# Fitting a minibinder to a bacterial thioesterase domain

How can a small helical protein cover a surface where greasy side chains lie among polar and charged ones? Burying the first kind is favorable, but burying the second costs them their hydrogen bonds to water. The strands and adjoining loop of this target, a bacterial thioesterase domain-containing protein, pose that problem.

The target sequence: MKKQLLEEHEESLMKNNRFRELLGIQIKEVVEGRAILELPFNENLLQSANMLHGGVLSILVDSVIGTAIRSVLNEKTIAITAEMNINYFRPAMKGTLRAEGKVLNKGNTIAVGTANIYEEDGKIVATGRATYVVKKMPV

The starting minibinder: GTEWIEDVIESLEFMANNGFSPETAYRILIMAAQNSDDEYADEVEDILEKALDGDYTFDELLEALKEFLAEAQ

This is the structural model for those sequences.
């Protein structure tokens, strides 16, 4: 039940985020402190060399870490990205990408998470870490 | 409240222990203060900005925040 509620909440947020909807990011799992997102292959996200634009990987890192962090936040708080680092290991060229995010540290002021992005063959294409400021929802 | 100041101190210590550069840590916490409605947010921001400007070593910053916490209690 808690997993289902977390996933339903994220689905609602996803529908209100036109950019993530445009990319086709899909929620696969949300549990406390962890999330799995997938990005199906979409030729419109390729750059000139038929490689996925690195910025798409950055969005996927931010999205999966943010989802993991929201799974452990109070409903009356939001997380705002303050800093993100990504390391690109290999070009992502085809197939569905799988993003796995987890909370590294959750405080009442900041939260930090990490992510790994995998190709279908299980090879890692990128890793990331992101820090979020936790604040009360605007009135 | 004073609990929020404690959270800032704990966050600063966490970032120092986990490989964040001082500048990155200070800028993150300044952003947190700017997004906070806490009564102490403005003074904490000022202390952090002094650290960003080089007026404090890390240990001096930590002591300044702890002294402010003690005065607020």
């Amino acid at each position: 039940m808690k997993k289902q509620l977390l996933e339903e909440h994220e689905e609602s947020l996803m529908k209100n985020n036109r950019f993530r909807e445009l990319l086709g990011i899909q929620i696969k799992e949300v549990v406390e402190g962890r999330a799995i997102l997938e990005l199906p292959f979409n030729e419109n996200l390729l750059q000139s060399a038929n490689m996925l634009h690195g910025g798409v990987l950055s969005i996927l890192v931010d999205s999966v870490i943010g989802t993991a962090i929201r799974s452990v936040l109070n409903e009356k708080t939001i997380a705002i990205t303050a800093e993100m680092n990504i390391n690109y290991f290999r070009p992502a060229m085809k197939g569905t990408l799988r993003a796995e995010g987890k909370v590294l540290n959750k405080g009442n002021t900041i939260a930090v998470g990490t992510a790994n992005i995998y190709e279908e063959d299980g090879k890692i294409v990128a890793t990331g870490r992101a820090t979020y400021v936790v604040k009360k929802m605007p009135v | 409240g004073t609990e929020w100041i404690e959270d800032v101190i704990e966050s600063l210590e966490f970032m120092a222990n986990n490989g964040f550069s001082p500048e990155t840590a200070y800028r993150i916490l300044i952003m947190a203060a700017q997004n906070s409605d806490d009564e102490y947010a403005d003074e904490v921001e000022d202390i952090l900005e002094k650290a960003l400007d080089g007026d404090y070593t890390f240990d001096e910053l930590l002591e300044a925040l702890k002294e402010f916490l003690a005065e607020a209690q």

Every structure and binding effect described here is computed rather than measured. Each step mutates the parent, meaning the best design so far. The binder has 73 residues, so any residue numbered higher belongs to the target.

## The polar contacts and their neighbors

If we change aspartate 7 to tyrosine and asparagine 35 to glutamate, does binding go down? The original residues hydrogen-bond to the target's Asn108 and Lys135, respectively.

Yes, predicted binding drops sharply. No reliable bound arrangement emerges, so neither mutation can be singled out.

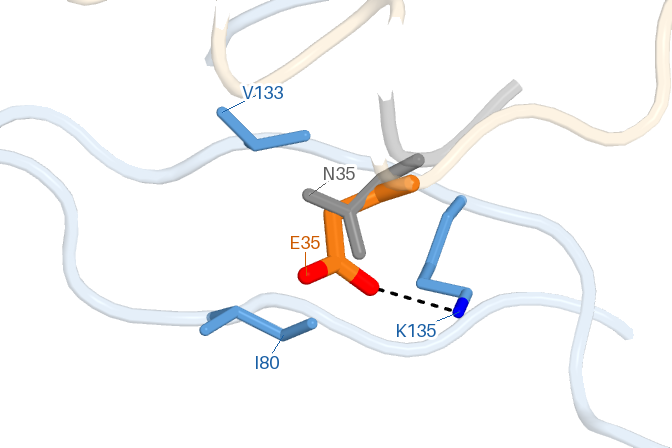
Asparagine 35 to glutamate, with the old side chain gray, the new one orange, and the target's Ile80, Val133 and Lys135 blue. Each close-up shows one of several predicted models, with close polar atoms joined by dashes; only those that persist from model to model count as bonds in the text.

Which way does affinity move with aspartate 7 to glycine and phenylalanine 14 to leucine? Asp7 bonds to Asn108, while Phe14 rests against Leu104, Asn105 and Val112.

Far downward, in the prediction, and the binder's placement becomes uncertain. Glycine may loosen the first helix, and leucine may cover less surface than the ring.

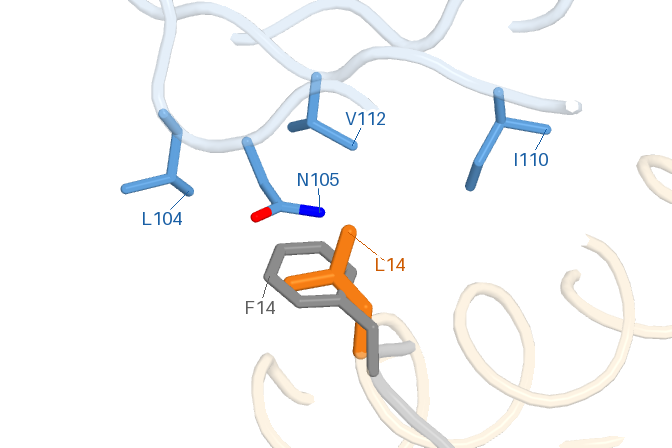
Phenylalanine 14 to leucine, beside the target's Leu104, Asn105 and Val112.

What happens with aspartate 7 to histidine and aspartate 37 to tryptophan? Asp7 partners Asn108, and Asp37, in a loop, only grazes Lys136.

Modelled binding gets weaker. Losing the Asn108 bond is a possible cause, but there is no dependable complex to inspect.

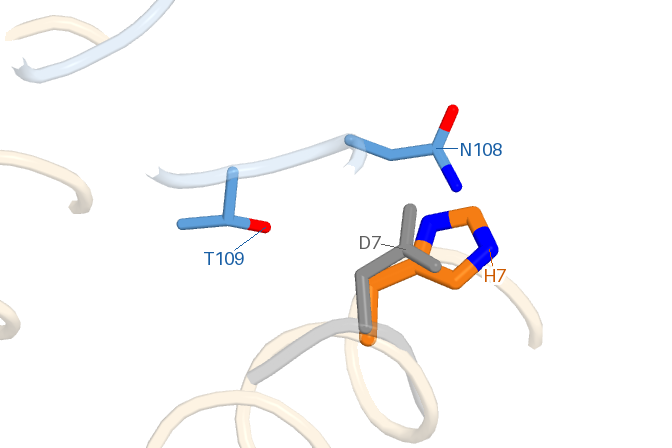
Aspartate 7 to histidine, near the target's Asn108 and Thr109.

## The strand surface and adjoining loop

If only improvements are worth making, do serine 11 to asparagine and alanine 32 to methionine qualify? Ser11 lies against Ile110, and Ala32, on the second helix, against Val133.

They do not; expected binding falls steeply. The binder finds no convincing placement, perhaps because larger side chains hold the helices off the strands.

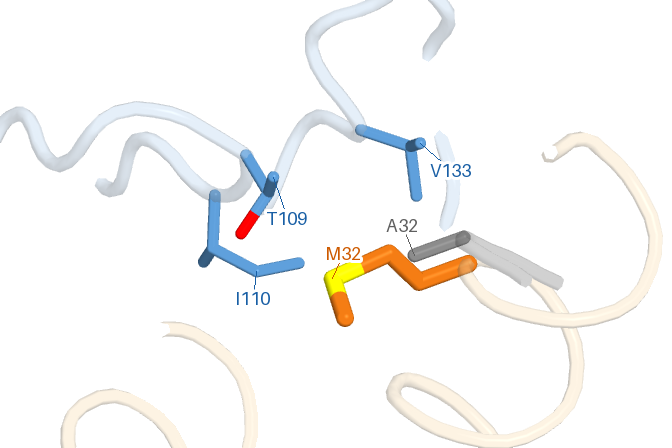
Alanine 32 to methionine, with the target's Thr109, Ile110 and Val133.

Is serine 11 to alanine with phenylalanine 20 to tyrosine enhancing, neutral or detrimental? Ser11 touches Ile110, and the loop residue Phe20 meets Val112 and Arg129.

Strongly enhancing, by prediction, and this design becomes the parent. Ala11 contacts Thr109 as well as Ile110. Tyr20 leaves Val112, lies against Arg129 and Thr131, and hydrogen-bonds to the latter. A helix-favoring alanine and a well-partnered hydroxyl could both contribute.

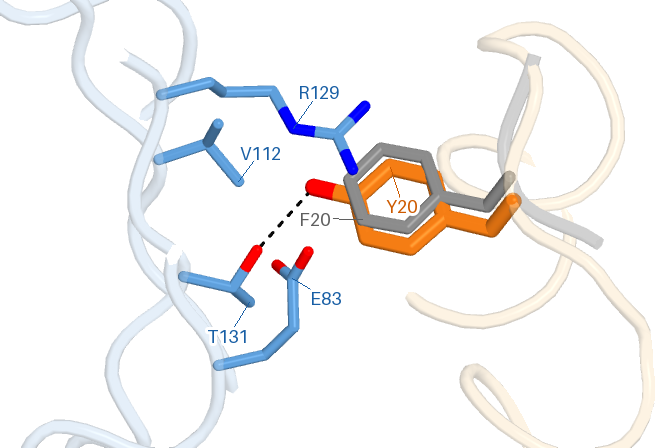
Phenylalanine 20 to tyrosine, among the target's Val112, Arg129 and Thr131.

Does binding fall with aspartate 7 to threonine and leucine 29 to alanine? Asp7 bonds to Asn108, while Leu29 just brushes Thr109 and Ile110.

Yes, computed binding falls a long way. Thr7 still touches Asn108 but bonds to Thr109 instead, and Ala29 makes no lasting contact. The exchanged bond may be poorer, or leucine may help support the binder's own fold.

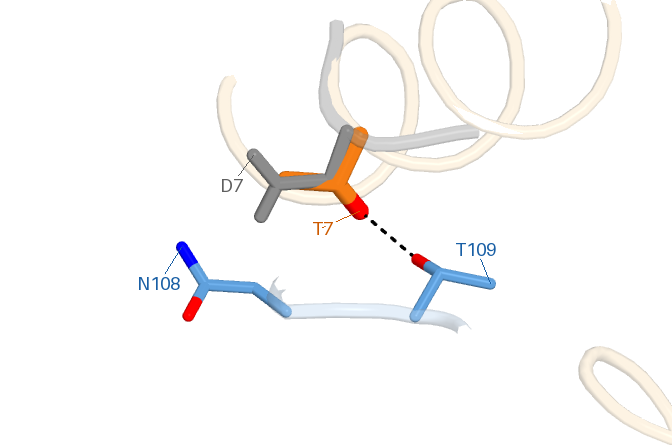
Aspartate 7 to threonine, beside the target's Asn108 and Thr109.

In which direction do alanine 11 to tyrosine and alanine 32 to methionine shift affinity? Ala11 sits against Thr109 and Ile110, and Ala32 against Val133.

Predicted affinity goes sharply down, with no trustworthy complex. Enlarging both positions has again fared badly, which suggests little room at one or both.

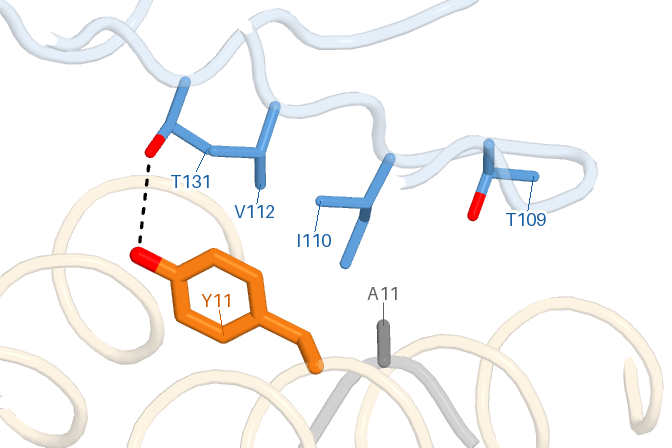
Alanine 11 to tyrosine, near the target's Thr109, Ile110 and Val112.

## Around the target's Asn105 and Asn108

What becomes of binding with phenylalanine 14 to tryptophan and asparagine 18 to tyrosine? In this parent, Phe14 touches Asn105 and Val112, and Asn18 has a backbone hydrogen bond with Arg129.

Predicted binding is roughly unchanged, so the parent stays. Trp14 adds contact with Leu104 and a hydrogen bond to Asn105. Tyr18 leans on Leu104 and Arg129 without the backbone bond, and Ala11 loses Thr109. Gains and losses may cancel.

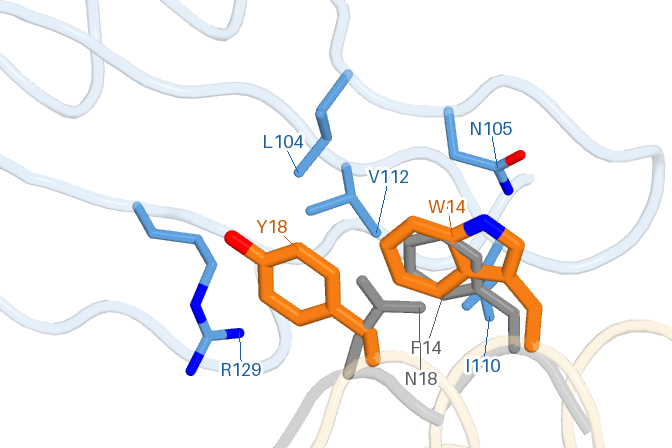
Phenylalanine 14 to tryptophan and asparagine 18 to tyrosine, with the target's Leu104, Asn105 and Arg129.

On a budget limited to improvements, do aspartate 7 to glutamate and phenylalanine 14 to tyrosine earn a place? Asp7 bonds to Asn108, and Phe14 covers Asn105 and Val112.

They do not; modelled binding is flat. Both replacements keep the same partners, as one might expect of similar chemistry, although Asn18 loses its backbone bond with Arg129.

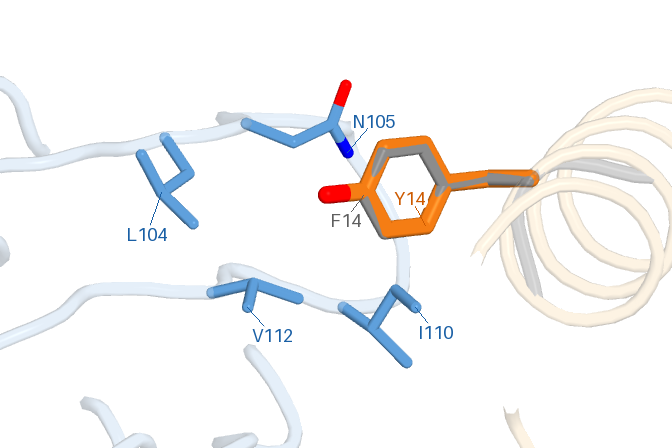
Phenylalanine 14 to tyrosine, beside the target's Leu104, Asn105 and Val112.

Do aspartate 7 to glutamate and alanine 32 to histidine help, harm or do neither? The parent's residues meet Asn108 and Val133, respectively.

They greatly harm predicted binding. Yet Glu7 keeps the Asn108 bond and adds a backbone bond with Thr109, while His32 touches Thr109 and Val133 and bonds to Thr109's backbone. Glu7 is tolerated in the previous step, so suspicion falls on histidine, whose polar ring may cost more to bury than its bond repays.

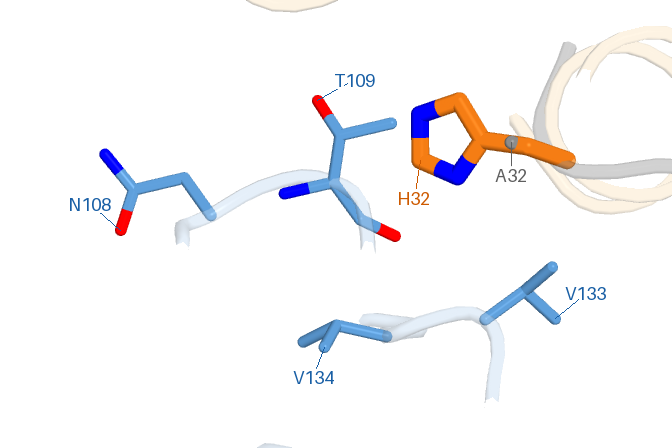
Alanine 32 to histidine, near the target's Asn108, Thr109 and Val133.

If we introduce phenylalanine 14 to tryptophan and glutamate 23 to arginine, does binding drop? Phe14 rests on Asn105 and Val112; Glu23, on the second helix, has no regular target partner.

No, predicted binding rises, and both mutations enter the parent. Trp14 again reaches Leu104 and bonds to Asn105, and Asp7 gains a backbone bond with Thr109. Arg23 makes no steady contact. The larger ring is a plausible cause, but it brings no net gain alongside Tyr18, so the charge reversal may matter too.

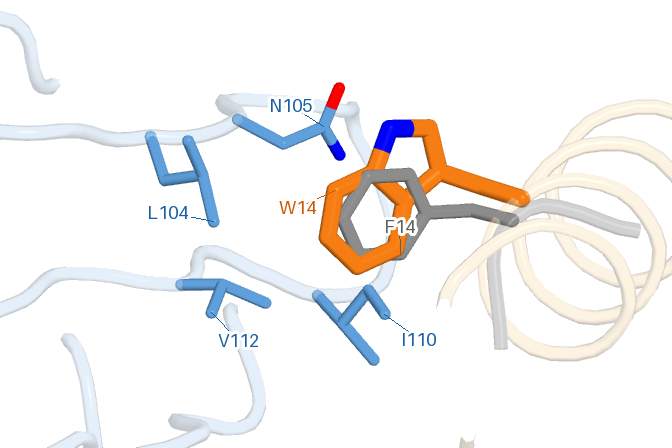
Phenylalanine 14 to tryptophan, with the target's Leu104, Asn105 and Val112.

## Where the two helices meet the target

Which way does affinity shift with isoleucine 28 to histidine and leucine 29 to valine? Ile28 covers Ala82, Glu83 and Thr131, and Leu29 skims Thr109 and Ile110.

Expected affinity shifts far downward. His28 keeps those neighbors and bonds to Glu83, but Asp7 and Ala11 lose their hold on Thr109, and Asn35 its bond to Lys135. Such scattered losses suggest that the binder sits differently.

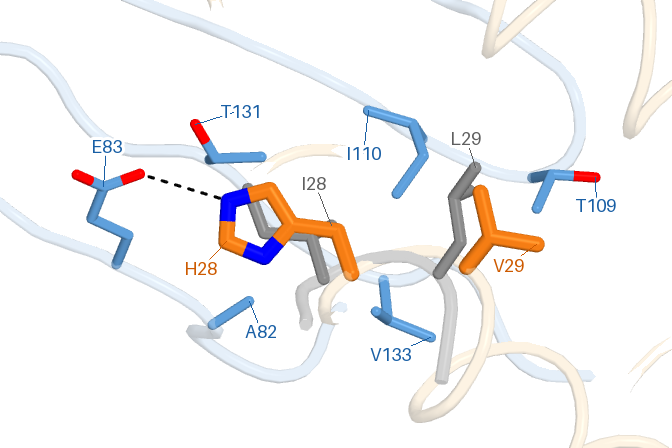
Isoleucine 28 to histidine and leucine 29 to valine, with the target's Ala82, Glu83, Ile110 and Thr131.

What happens if we choose aspartate 7 to asparagine and alanine 32 to glycine? Asp7 bonds with Asn108 and Thr109, and Ala32 touches Val133.

Computed binding weakens. Asn7 keeps the Thr109 backbone bond but touches Asn108 without bonding, and Gly32 hardly reaches Val133. Either the missing bond or the missing methyl group could be responsible.

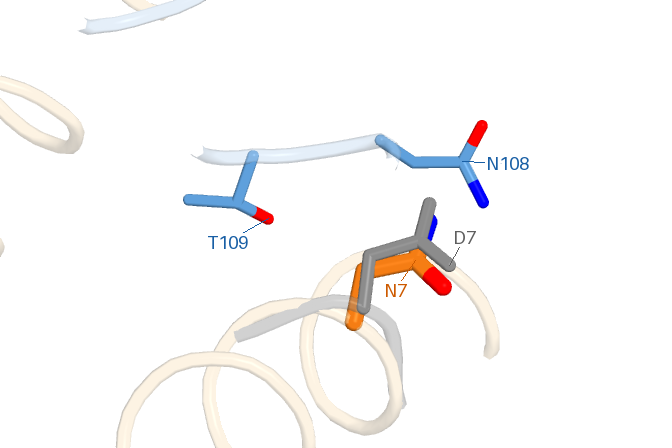
Aspartate 7 to asparagine, beside the target's Asn108 and Thr109.

If we keep only gains, do isoleucine 28 to phenylalanine and leucine 29 to asparagine pass? Ile28 lies over Ala82, Glu83 and Thr131, with Leu29 at the fringe of Thr109 and Ile110.

They do not; predicted binding is much weaker, and no clear complex forms. The ring may be too bulky, or asparagine may disturb a nonpolar part of the helix.

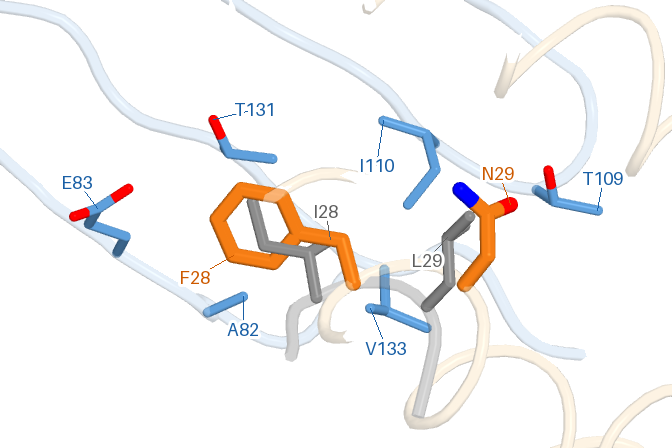
Isoleucine 28 to phenylalanine and leucine 29 to asparagine, near the target's Ala82, Glu83, Ile110 and Thr131.

How should we classify aspartate 7 to glutamate with alanine 11 to serine? Asp7 engages Asn108 and Thr109, and Ala11 meets Thr109 and Ile110.

As detrimental to modelled affinity. Glu7 keeps Asn108 and Ser11 keeps Ile110, but both lose Thr109, and Tyr20 no longer rests against Thr131. Given the earlier tolerance of Glu7, this hints that alanine at position 11 matters.

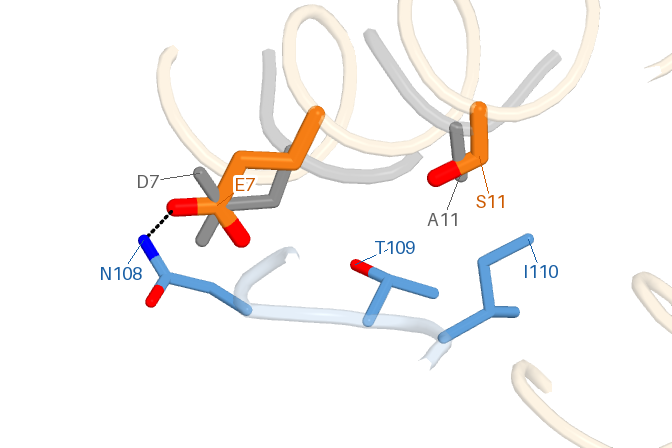
Aspartate 7 to glutamate and alanine 11 to serine, with the target's Asn108, Thr109 and Ile110.

Does binding decline with leucine 29 to phenylalanine and aspartate 37 to histidine? Both originals make only glancing contact, Leu29 with Thr109 and Ile110, and Asp37 with Lys136.

Yes, predicted binding declines steeply. Phe29 settles on Ile110 and His37 finds no stable partner. Asp7 and Ala11 lose Thr109, and Tyr20 its packing against Thr131, so the new ring may wedge the surfaces apart.

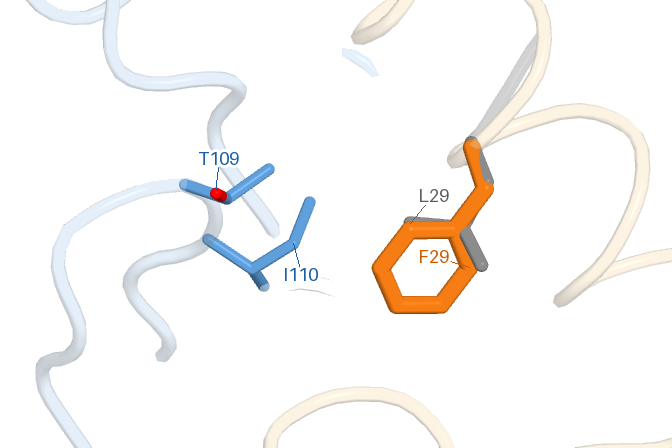
Leucine 29 to phenylalanine, beside the target's Thr109 and Ile110.

Where does affinity go with alanine 11 to isoleucine and asparagine 35 to glutamate? Ala11 fits against Thr109 and Ile110, and Asn35 bonds to Lys135.

Far down, as computed. Glu35 forms a salt bridge with Lys135 and touches Val133, and Leu29 closes on Ile110. However, Ile11 contacts only Ile110, and Asp7 loses Asn108 and Thr109. The branched side chain may lift the first helix from the target's loop.

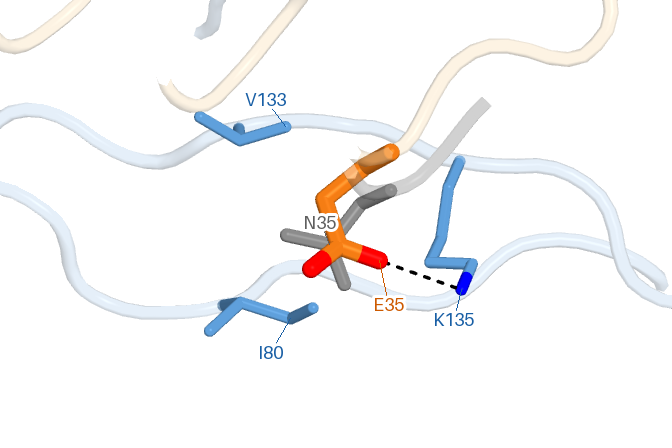
Asparagine 35 to glutamate, near the target's Ile80, Val133 and Lys135.

What do tyrosine 20 to valine and alanine 32 to serine do to binding? Tyr20 lies against Arg129 and bonds to Thr131, while Ala32 meets Val133.

Predicted binding gets much weaker. Val20 loses Thr131 and scarcely reaches Arg129, Ser32 still touches Val133, and Asp7 loses its Thr109 bond. Removing the ring and its hydroxyl seems the likelier cause, though serine's polarity may add to it.

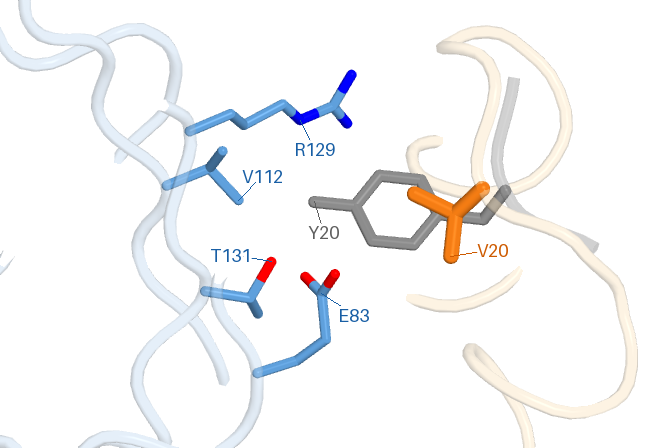
Tyrosine 20 to valine, among the target's Val112, Arg129 and Thr131.

## The whole interface

The best design carries serine 11 to alanine, phenylalanine 14 to tryptophan, phenylalanine 20 to tyrosine and glutamate 23 to arginine. It is predicted to bind far better than the start, with a confidently modelled interface.

Its sequence: GTEWIEDVIEALEWMANNGYSPRTAYRILIMAAQNSDDEYADEVEDILEKALDGDYTFDELLEALKEFLAEAQ

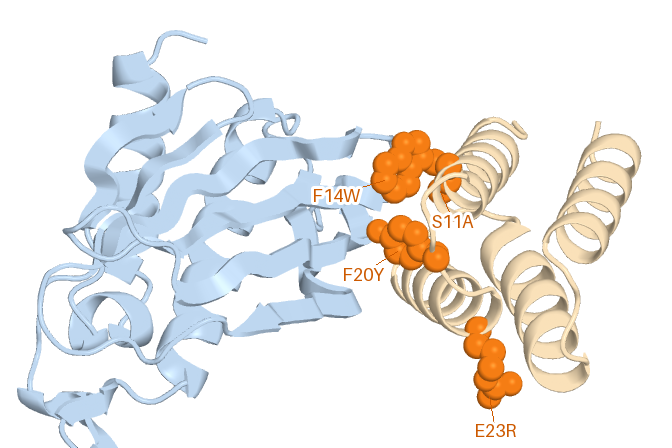
The whole complex, with the target pale blue, the binder pale orange, and side chains that differ from the start as orange spheres.

What does this target want from a binder? The predictions favor alanine at positions 11 and 32, where the helices approach the target's Ile110 and Val133. They favor aromatic side chains that can also hydrogen-bond, with Trp14 reaching Asn105 and Tyr20 reaching Thr131. Nonpolar Met15, Ile28 and Met31 cover the strands, although the methionines are never varied. An acidic residue at position 7 bonds to Asn108, and Asn35 bonds to Lys135.

Because the mutations come in pairs, blame is tentative. Still, the predictions argue against bulk at positions 11 and 32, a small residue at 20, and replacing Ile28 or even the lightly touching Leu29. They also disfavor gaining a hydrogen bond or salt bridge at the expense of the close fit against the target's Asn108 and Thr109.